Mutational analysis of an antibody Fv against a DUF2551 protein

The starting design was an antibody Fv that sat against a largely helical surface of its target, a DUF2551 domain-containing protein from Euryarchaeota. All structures and binding outcomes described here were predicted by computation, and none was measured.

Target sequence: MRSPHEIKAVIEGRLRMYLSRDQTGVRHAMLKLFLKIKTLTIAKICELLNRRFKISYHSVAAMVGIIASRIGILHVMKNKEGTHSVYQIKEQYADLVAGIVGAV

Starting design: VH: QVQLVQSGAEVKKPGSSVKVSCKASGYISPISYVHWVRQAPGQGLEWMGEILPILDIADYNQRFKGRVTITADESTSTAYMELSSLRSEDTAVYYCARQEITDDKSIYIWGQGTLVTVSS VL: DIVMTQTPLSLSVTPGQPASISCRSSQSVVFFNGKNKLHWYLQKPGQSPQLLIYEASNRFSGVPDRFSGSGSGTDFTLKISRVEAEDVGVYYCMQDLEIPLTFGQGTKLEIK

The predicted pose of the binder on its target:
Amino acid sequence: MRSPHEIKAVIEGRLRMYLSRDQTGVRHAMLKLFLKIKTLTIAKICELLNRRFKISYHSVAAMVGIIASRIGILHVMKNKEGTHSVYQIKEQYADLVAGIVGAV
Amino acid sequence: QVQLVQSGAEVKKPGSSVKVSCKASGYISPISYVHWVRQAPGQGLEWMGEILPILDIADYNQRFKGRVTITADESTSTAYMELSSLRSEDTAVYYCARQEITDDKSIYIWGQGTLVTVSS
Amino acid sequence: DIVMTQTPLSLSVTPGQPASISCRSSQSVVFFNGKNKLHWYLQKPGQSPQLLIYEASNRFSGVPDRFSGSGSGTDFTLKISRVEAEDVGVYYCMQDLEIPLTFGQGTKLEIK
Repeated sequence: MRSPHEIKAVIEGRLRMYLSRDQTGVRHAMLKLFLKIKTLTIAKICELLNRRFKISYHSVAAMVGIIASRIGILHVMKNKEGTHSVYQIKEQYADLVAGIVGAV
Repeated sequence: QVQLVQSGAEVKKPGSSVKVSCKASGYISPISYVHWVRQAPGQGLEWMGEILPILDIADYNQRFKGRVTITADESTSTAYMELSSLRSEDTAVYYCARQEITDDKSIYIWGQGTLVTVSS
Repeated sequence: DIVMTQTPLSLSVTPGQPASISCRSSQSVVFFNGKNKLHWYLQKPGQSPQLLIYEASNRFSGVPDRFSGSGSGTDFTLKISRVEAEDVGVYYCMQDLEIPLTFGQGTKLEIK
């Protein structure tokens, strides 16, 4: 069983790799959204990012899926009606993410 | 309720710059665009640009081509618009406005406007 | 850029009579969620613009029900069922689907 410190180190490695390939800035921008906004839907993220990045709904959904499951830093919940997913950064990783995003 | 209070009217010479401030009073959502929109005498509304302070991203109407700089100071709840290389056709009322991104209602909070007169 | 074209540019209306303003966009203003990113504003003489209708058809808080919006995609209409003296001013449509945000030319409404 990995300790919380060991899990955090794995997540840090994943975050650094993910951001190292961010040539447009969209990955940094998305992580900044999760740091500042308590809960987000794919549609709201699209609205915020599309103004600058011309990013499709499907691309945003794919990116959020990577951040939630492959990096492992998001809670995934359902809205009150159960009709769509709502995403929130896991509080134990917020400072780690802020440090890495702010370093660039 | 949130109110936007802009700095006072200015008279400027061609070739100079102007910086208009826009201070929010009352509670401000940290998640909103600040827009700048101008209106020349007898003319329509012209969007100049926006800033989304939470992302530290400003975007501009290409018509102004590097003459406009929009910034925000979250600690004072104040946004700024600076227009450089002023010309007589820049004489206009300059509005700031806020768009709450947590609701679907577009822009509904407007400052009172700041008249900038450019004359030789 | 998305061009917003309003017709007419000027209206002179007898009090109590209806008014209708058209707004046409050069391309669709429909967002991924199906909502029209098209809004209507009124600028009364000497005042800042005020929101009337958002997302084509929703009345903003405090706006009388004599104002209604309709349309989708590229063609939109603002209707005033019964014009009153306080409705005088310039009406603008605006799209916020993409930057630059763009307004129509404005429709000046006057009372006969």

Binder residues carry the prefix H: or L: for the heavy or light chain, and target residues carry none. Numbering is sequential along each chain.

In the starting model, H:I31, H:I54 and H:L55 covered a patch formed by A29, K32, L33, K36 and I37. R51 lay against H:Y33, formed a salt bridge with H:E50, and hydrogen-bonded to H:Q99 and the backbone of L:D96. Its neighbour R52 met H:I57 and paired with H:D59, while H:I101 reached K44 and L48. From the light chain, L:F31 and L:K37 engaged E47, and L:F32 rested on C46, S56 and Y57. Each variant was made from, and compared with, the best design so far, termed the parent.

(1) L:F31R came out behind the parent in the prediction. The phenylalanine had rested against E47, whereas the arginine found no lasting partner. Although it could in principle have paired with that glutamate, the flexible, charged side chain was apparently a poor substitute for the ring.

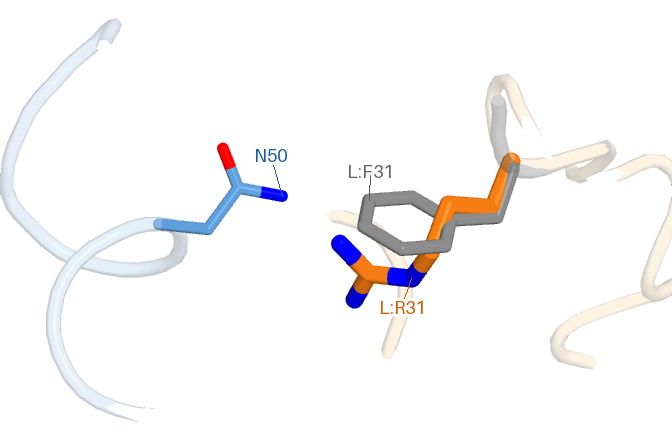
L:F31R near target N50, with the parent laid onto the new pose, the old side chain in gray, the new one in orange and the target residue in blue. The close-ups each come from a single predicted structure, whose polar contacts are dashed; the text goes by what most predictions agree on, which may be fewer bonds.

(2) With H:L55E, the variant fell far behind in the prediction. The leucine had lain against A29, K32 and L33, and with glutamate the complex could not be modelled reliably. The cost of burying a carboxylate against largely nonpolar surface was a likely cause.

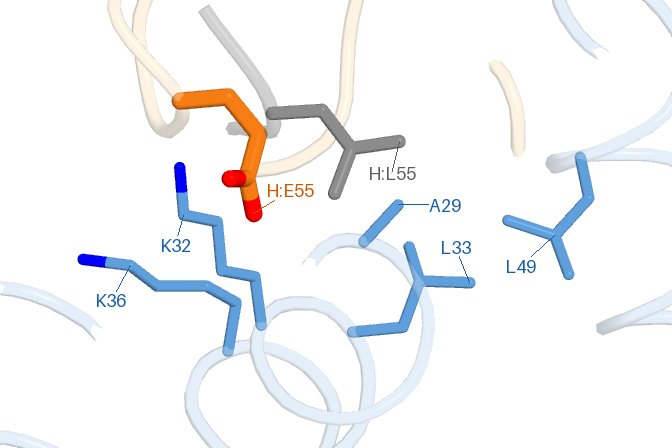
H:L55E with target residues A29, K32, L33, K36 and L49.

(3) H:I31L came out about level in the prediction and was not kept. The isoleucine had packed against I37, while the leucine only grazed K36 and I37. Elsewhere, H:I57 gained contact with F53 and L:F32 with A43, but H:Q99 lost its hydrogen bond to R51. These changes may have offset one another.

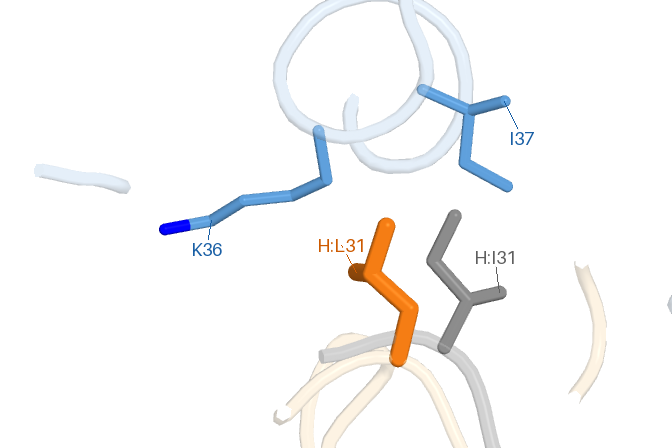
H:I31L beside target K36 and I37.

(4) The prediction put H:L55Y far behind the parent. As with glutamate, the leucine's fit against A29, K32 and L33 gave way to an uncertain placement of the antibody. Tyrosine is bulkier and carries a hydroxyl, so the two results suggested a site suited to a nonpolar side chain of moderate size.

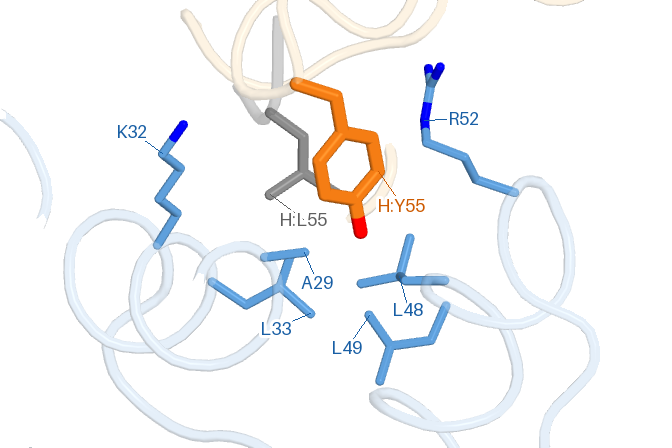
H:L55Y among target residues A29, K32, L33, L48, L49 and R52.

(5) H:Y33F came out ahead in the prediction and became the parent. The ring lay against R51 with or without its hydroxyl, and new packing appeared between H:L52 and L48 and between H:I101 and K44. Removing the polar group may have let the heavy-chain loops settle more closely on the helix.

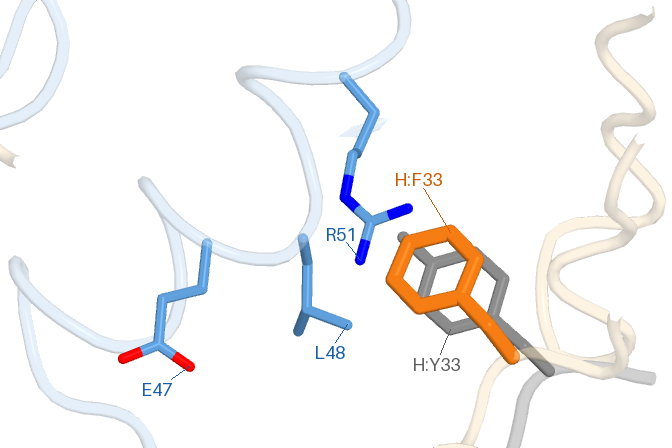
H:Y33F with target E47, L48 and R51.

(6) Adding L:I99Y moved the design ahead in the prediction, and the mutation was carried forward. The isoleucine in CDR-L3 had only brushed R51, but the tyrosine lay against both R51 and R52. H:D59 also gained packing against R52, and L:L101 and the L:D96 backbone engaged R51. An aromatic ring offers arginine a broad, flat face, which plausibly accounted for the gain.

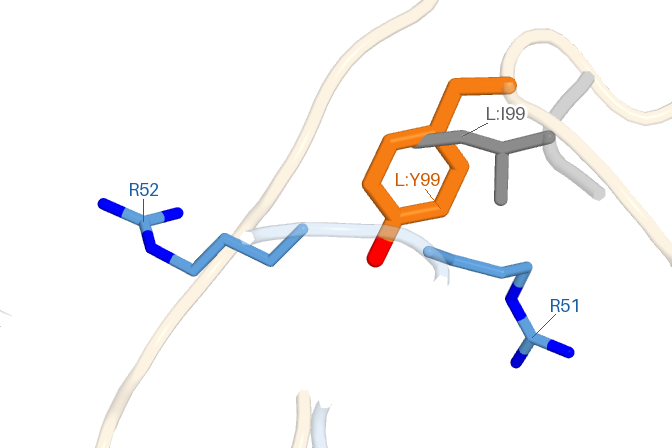
L:I99Y beside target R51 and R52.

(7) L:Y99V finished behind its parent in the prediction. Valine kept contact with R51 but not R52. The contacts of H:D59 with R52 were reduced, and those of L:F31 with N50 and the H:I54 backbone with K36 were lost, although H:E50 and H:I57 gained some packing. Like the original isoleucine, valine seemed too small to span both arginines.

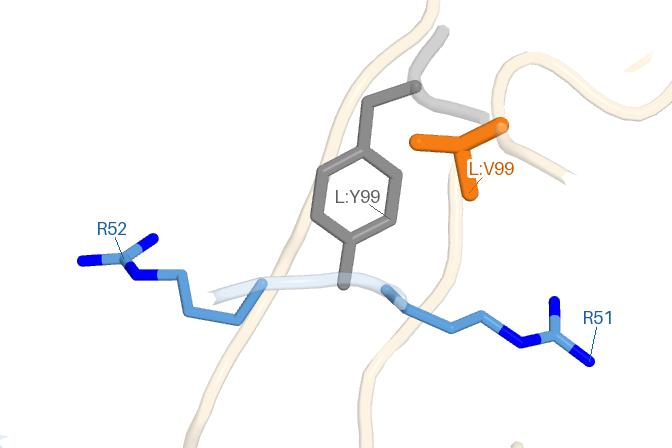
L:Y99V with target R51 and R52.

(8) H:D59P came out far behind in the prediction. The aspartate had both packed against R52 and formed a salt bridge with it, whereas proline made no consistent contact. The antibody shifted on the target, bringing H:I54 onto L33 and taking H:I31 and H:L52 off L48. Proline restricts the backbone and lacks an amide hydrogen, so it may have distorted CDR-H2.

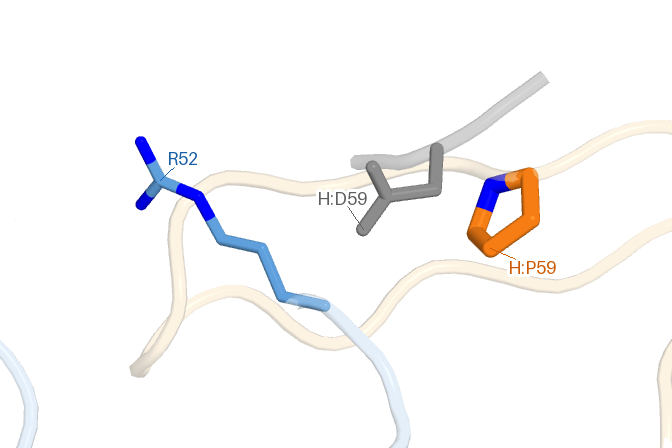
H:D59P near target R52.

(9) The prediction placed H:Q99E ahead, and it joined H:Y33F and L:I99Y in the parent. The glutamine's hydrogen bond to R51 became a salt bridge, and L:D96 formed one with the same arginine. H:L52 and H:I101 lost their packing against L48, and H:I101 its backbone hydrogen bond to K44. Placing a negative charge beside R51, with little change in shape, appeared to outweigh those losses.

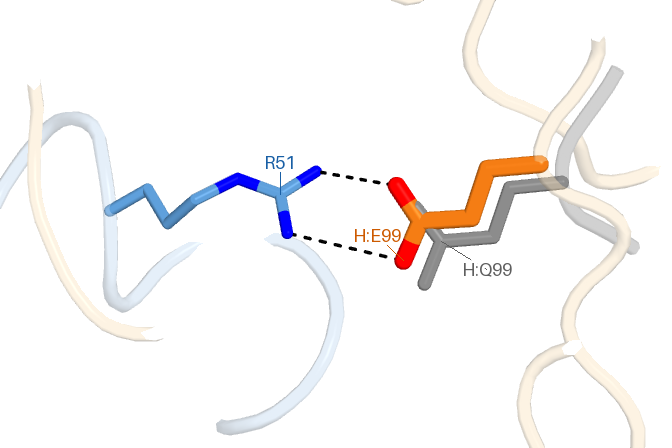
H:Q99E beside target R51.

(10) H:D59L left the variant far behind in the prediction. Leucine still lay against R52 but could not pair with its charge. The contact of H:F33 with R51 and a salt bridge between L:E98 and K54 also disappeared, suggesting a disturbance that extended beyond the mutated site.

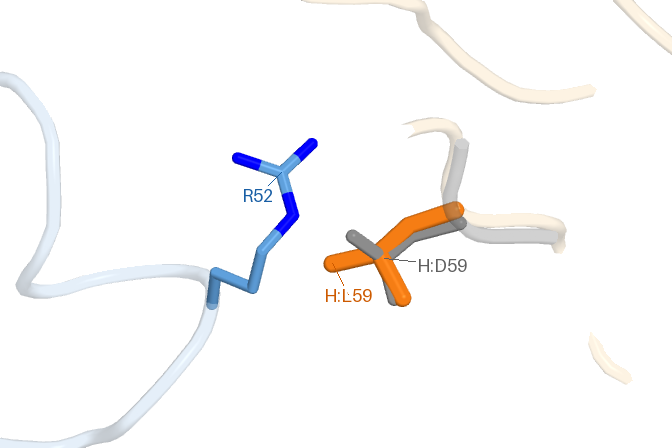
H:D59L with target R52.

(11) For H:D59Y, variant and parent came out roughly even in the prediction, and the aspartate was retained. Tyrosine gave up the salt bridge and only skimmed R52, while H:I101 recovered its backbone hydrogen bond to K44. Loss of the salt bridge alone was therefore unlikely to explain the proline and leucine results, where the wider loss of contacts may have mattered more.

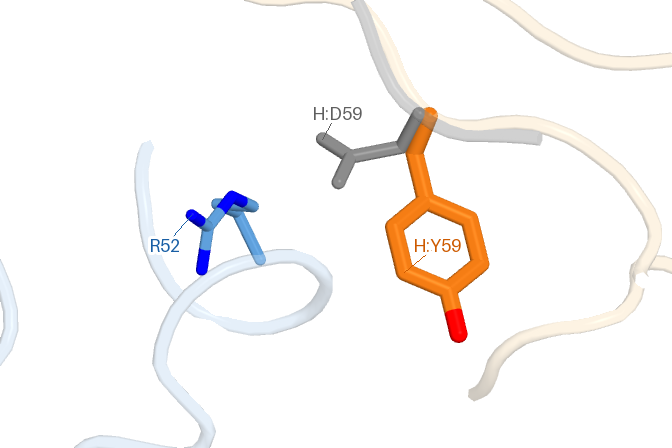
H:D59Y near target R52.

(12) H:I31W ended far behind the parent in the prediction. Tryptophan lay against I37 and L48, just as isoleucine did in the parent, but L:D96 lost its salt bridge to R51. The local contacts did not explain so large an effect. Since leucine had been tolerated in the starting design, the bulk of the indole was a possible cause.

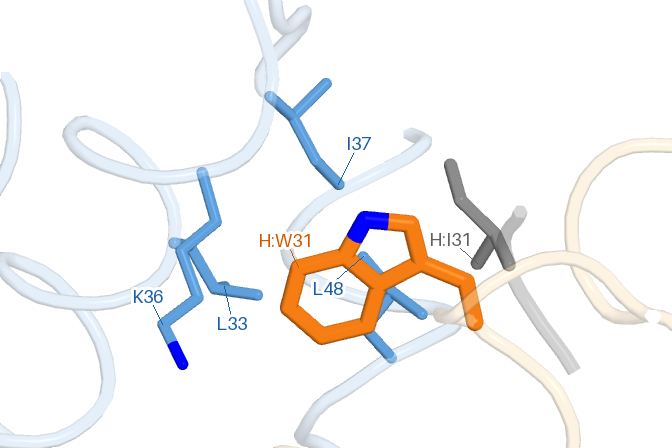
H:I31W among target L33, K36, I37 and L48.

(13) The reversion H:F33Y came out behind in the prediction. In the parent, phenylalanine packed against both L48 and R51. Tyrosine kept the R51 contact but exchanged the packing against L48 for a hydrogen bond to its backbone. In agreement with variant 5, that bond apparently did not repay the cost of burying a hydroxyl.

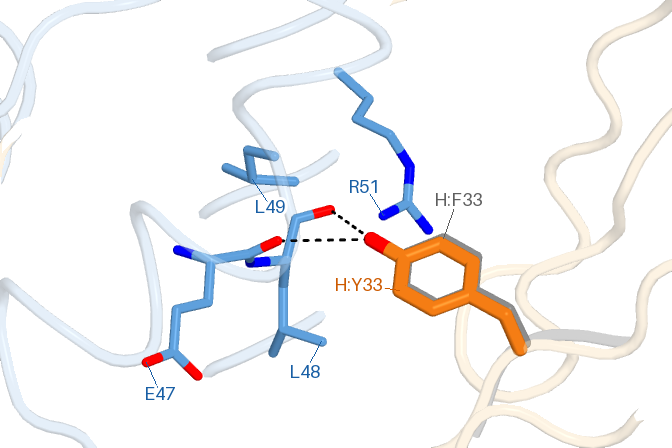
H:F33Y with target E47, L48, L49 and R51.

(14) With H:F33A, the design dropped far behind in the prediction. The ring that had spanned L48 and R51 was gone, and no dependable model of the complex emerged. A methyl group probably left a gap at the centre of the interface.

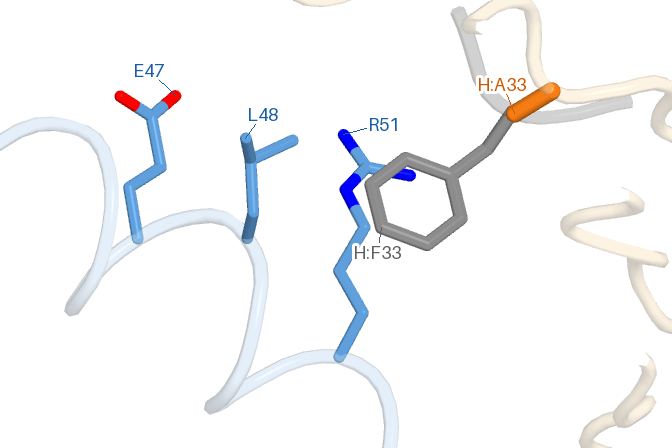
H:F33A beside target E47, L48 and R51.

(15) L:N36I came out far behind in the prediction. Neither residue at this CDR-L1 position made sustained contact with the target. L:D96 lost its salt bridge to R51, while L:K35 gained one to E47, and H:L52 and H:I101 returned to L48. These mixed changes did not explain the result, although the asparagine may have helped to shape its loop.

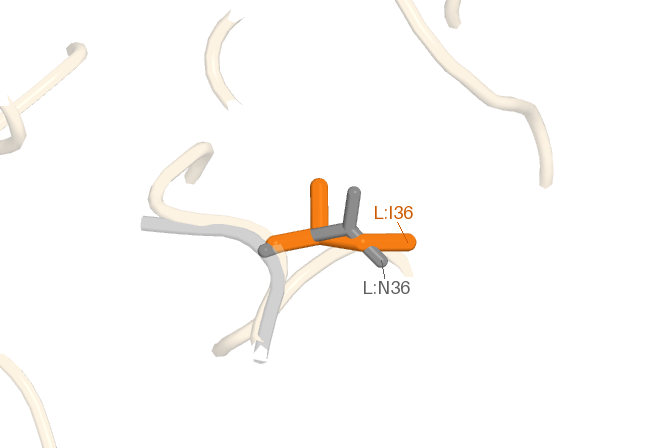
L:N36I, with no target residue close enough to be drawn.

The best design overall was variant 9, which combined H:Y33F, L:I99Y and H:Q99E and came out far ahead of the starting design in the prediction. Its interface was modelled with confidence.

Final design: VH: QVQLVQSGAEVKKPGSSVKVSCKASGYISPISFVHWVRQAPGQGLEWMGEILPILDIADYNQRFKGRVTITADESTSTAYMELSSLRSEDTAVYYCAREEITDDKSIYIWGQGTLVTVSS VL: DIVMTQTPLSLSVTPGQPASISCRSSQSVVFFNGKNKLHWYLQKPGQSPQLLIYEASNRFSGVPDRFSGSGSGTDFTLKISRVEAEDVGVYYCMQDLEYPLTFGQGTKLEIK

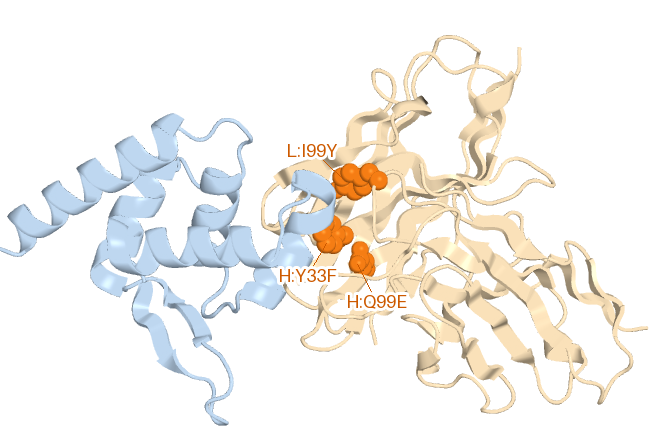
The whole final complex, with the target in pale blue, the binder in pale orange and the side chains that differ from the start as orange spheres.

Taken together, the predictions favored a binder that enclosed R51 with acidic and aromatic side chains. H:E50, H:E99 and L:D96 supplied the charge, H:F33 spanned R51 and L48 with a ring that did better without a hydroxyl, and L:Y99 reached across R51 and R52. Around this centre, they favored moderately sized aliphatic residues, with H:L55 against K32 and L33 and H:I31 against I37, and the ring of L:F31 against E47. Beside R52, H:D59 could give way to tyrosine, but not to leucine or proline. The predictions argued against shrinking the central aromatic residues, adding charge or bulk at H:L55, putting tryptophan at H:I31 or arginine at L:F31, and assuming that a loop residue such as L:N36 was free to change because it made no lasting contact with the target.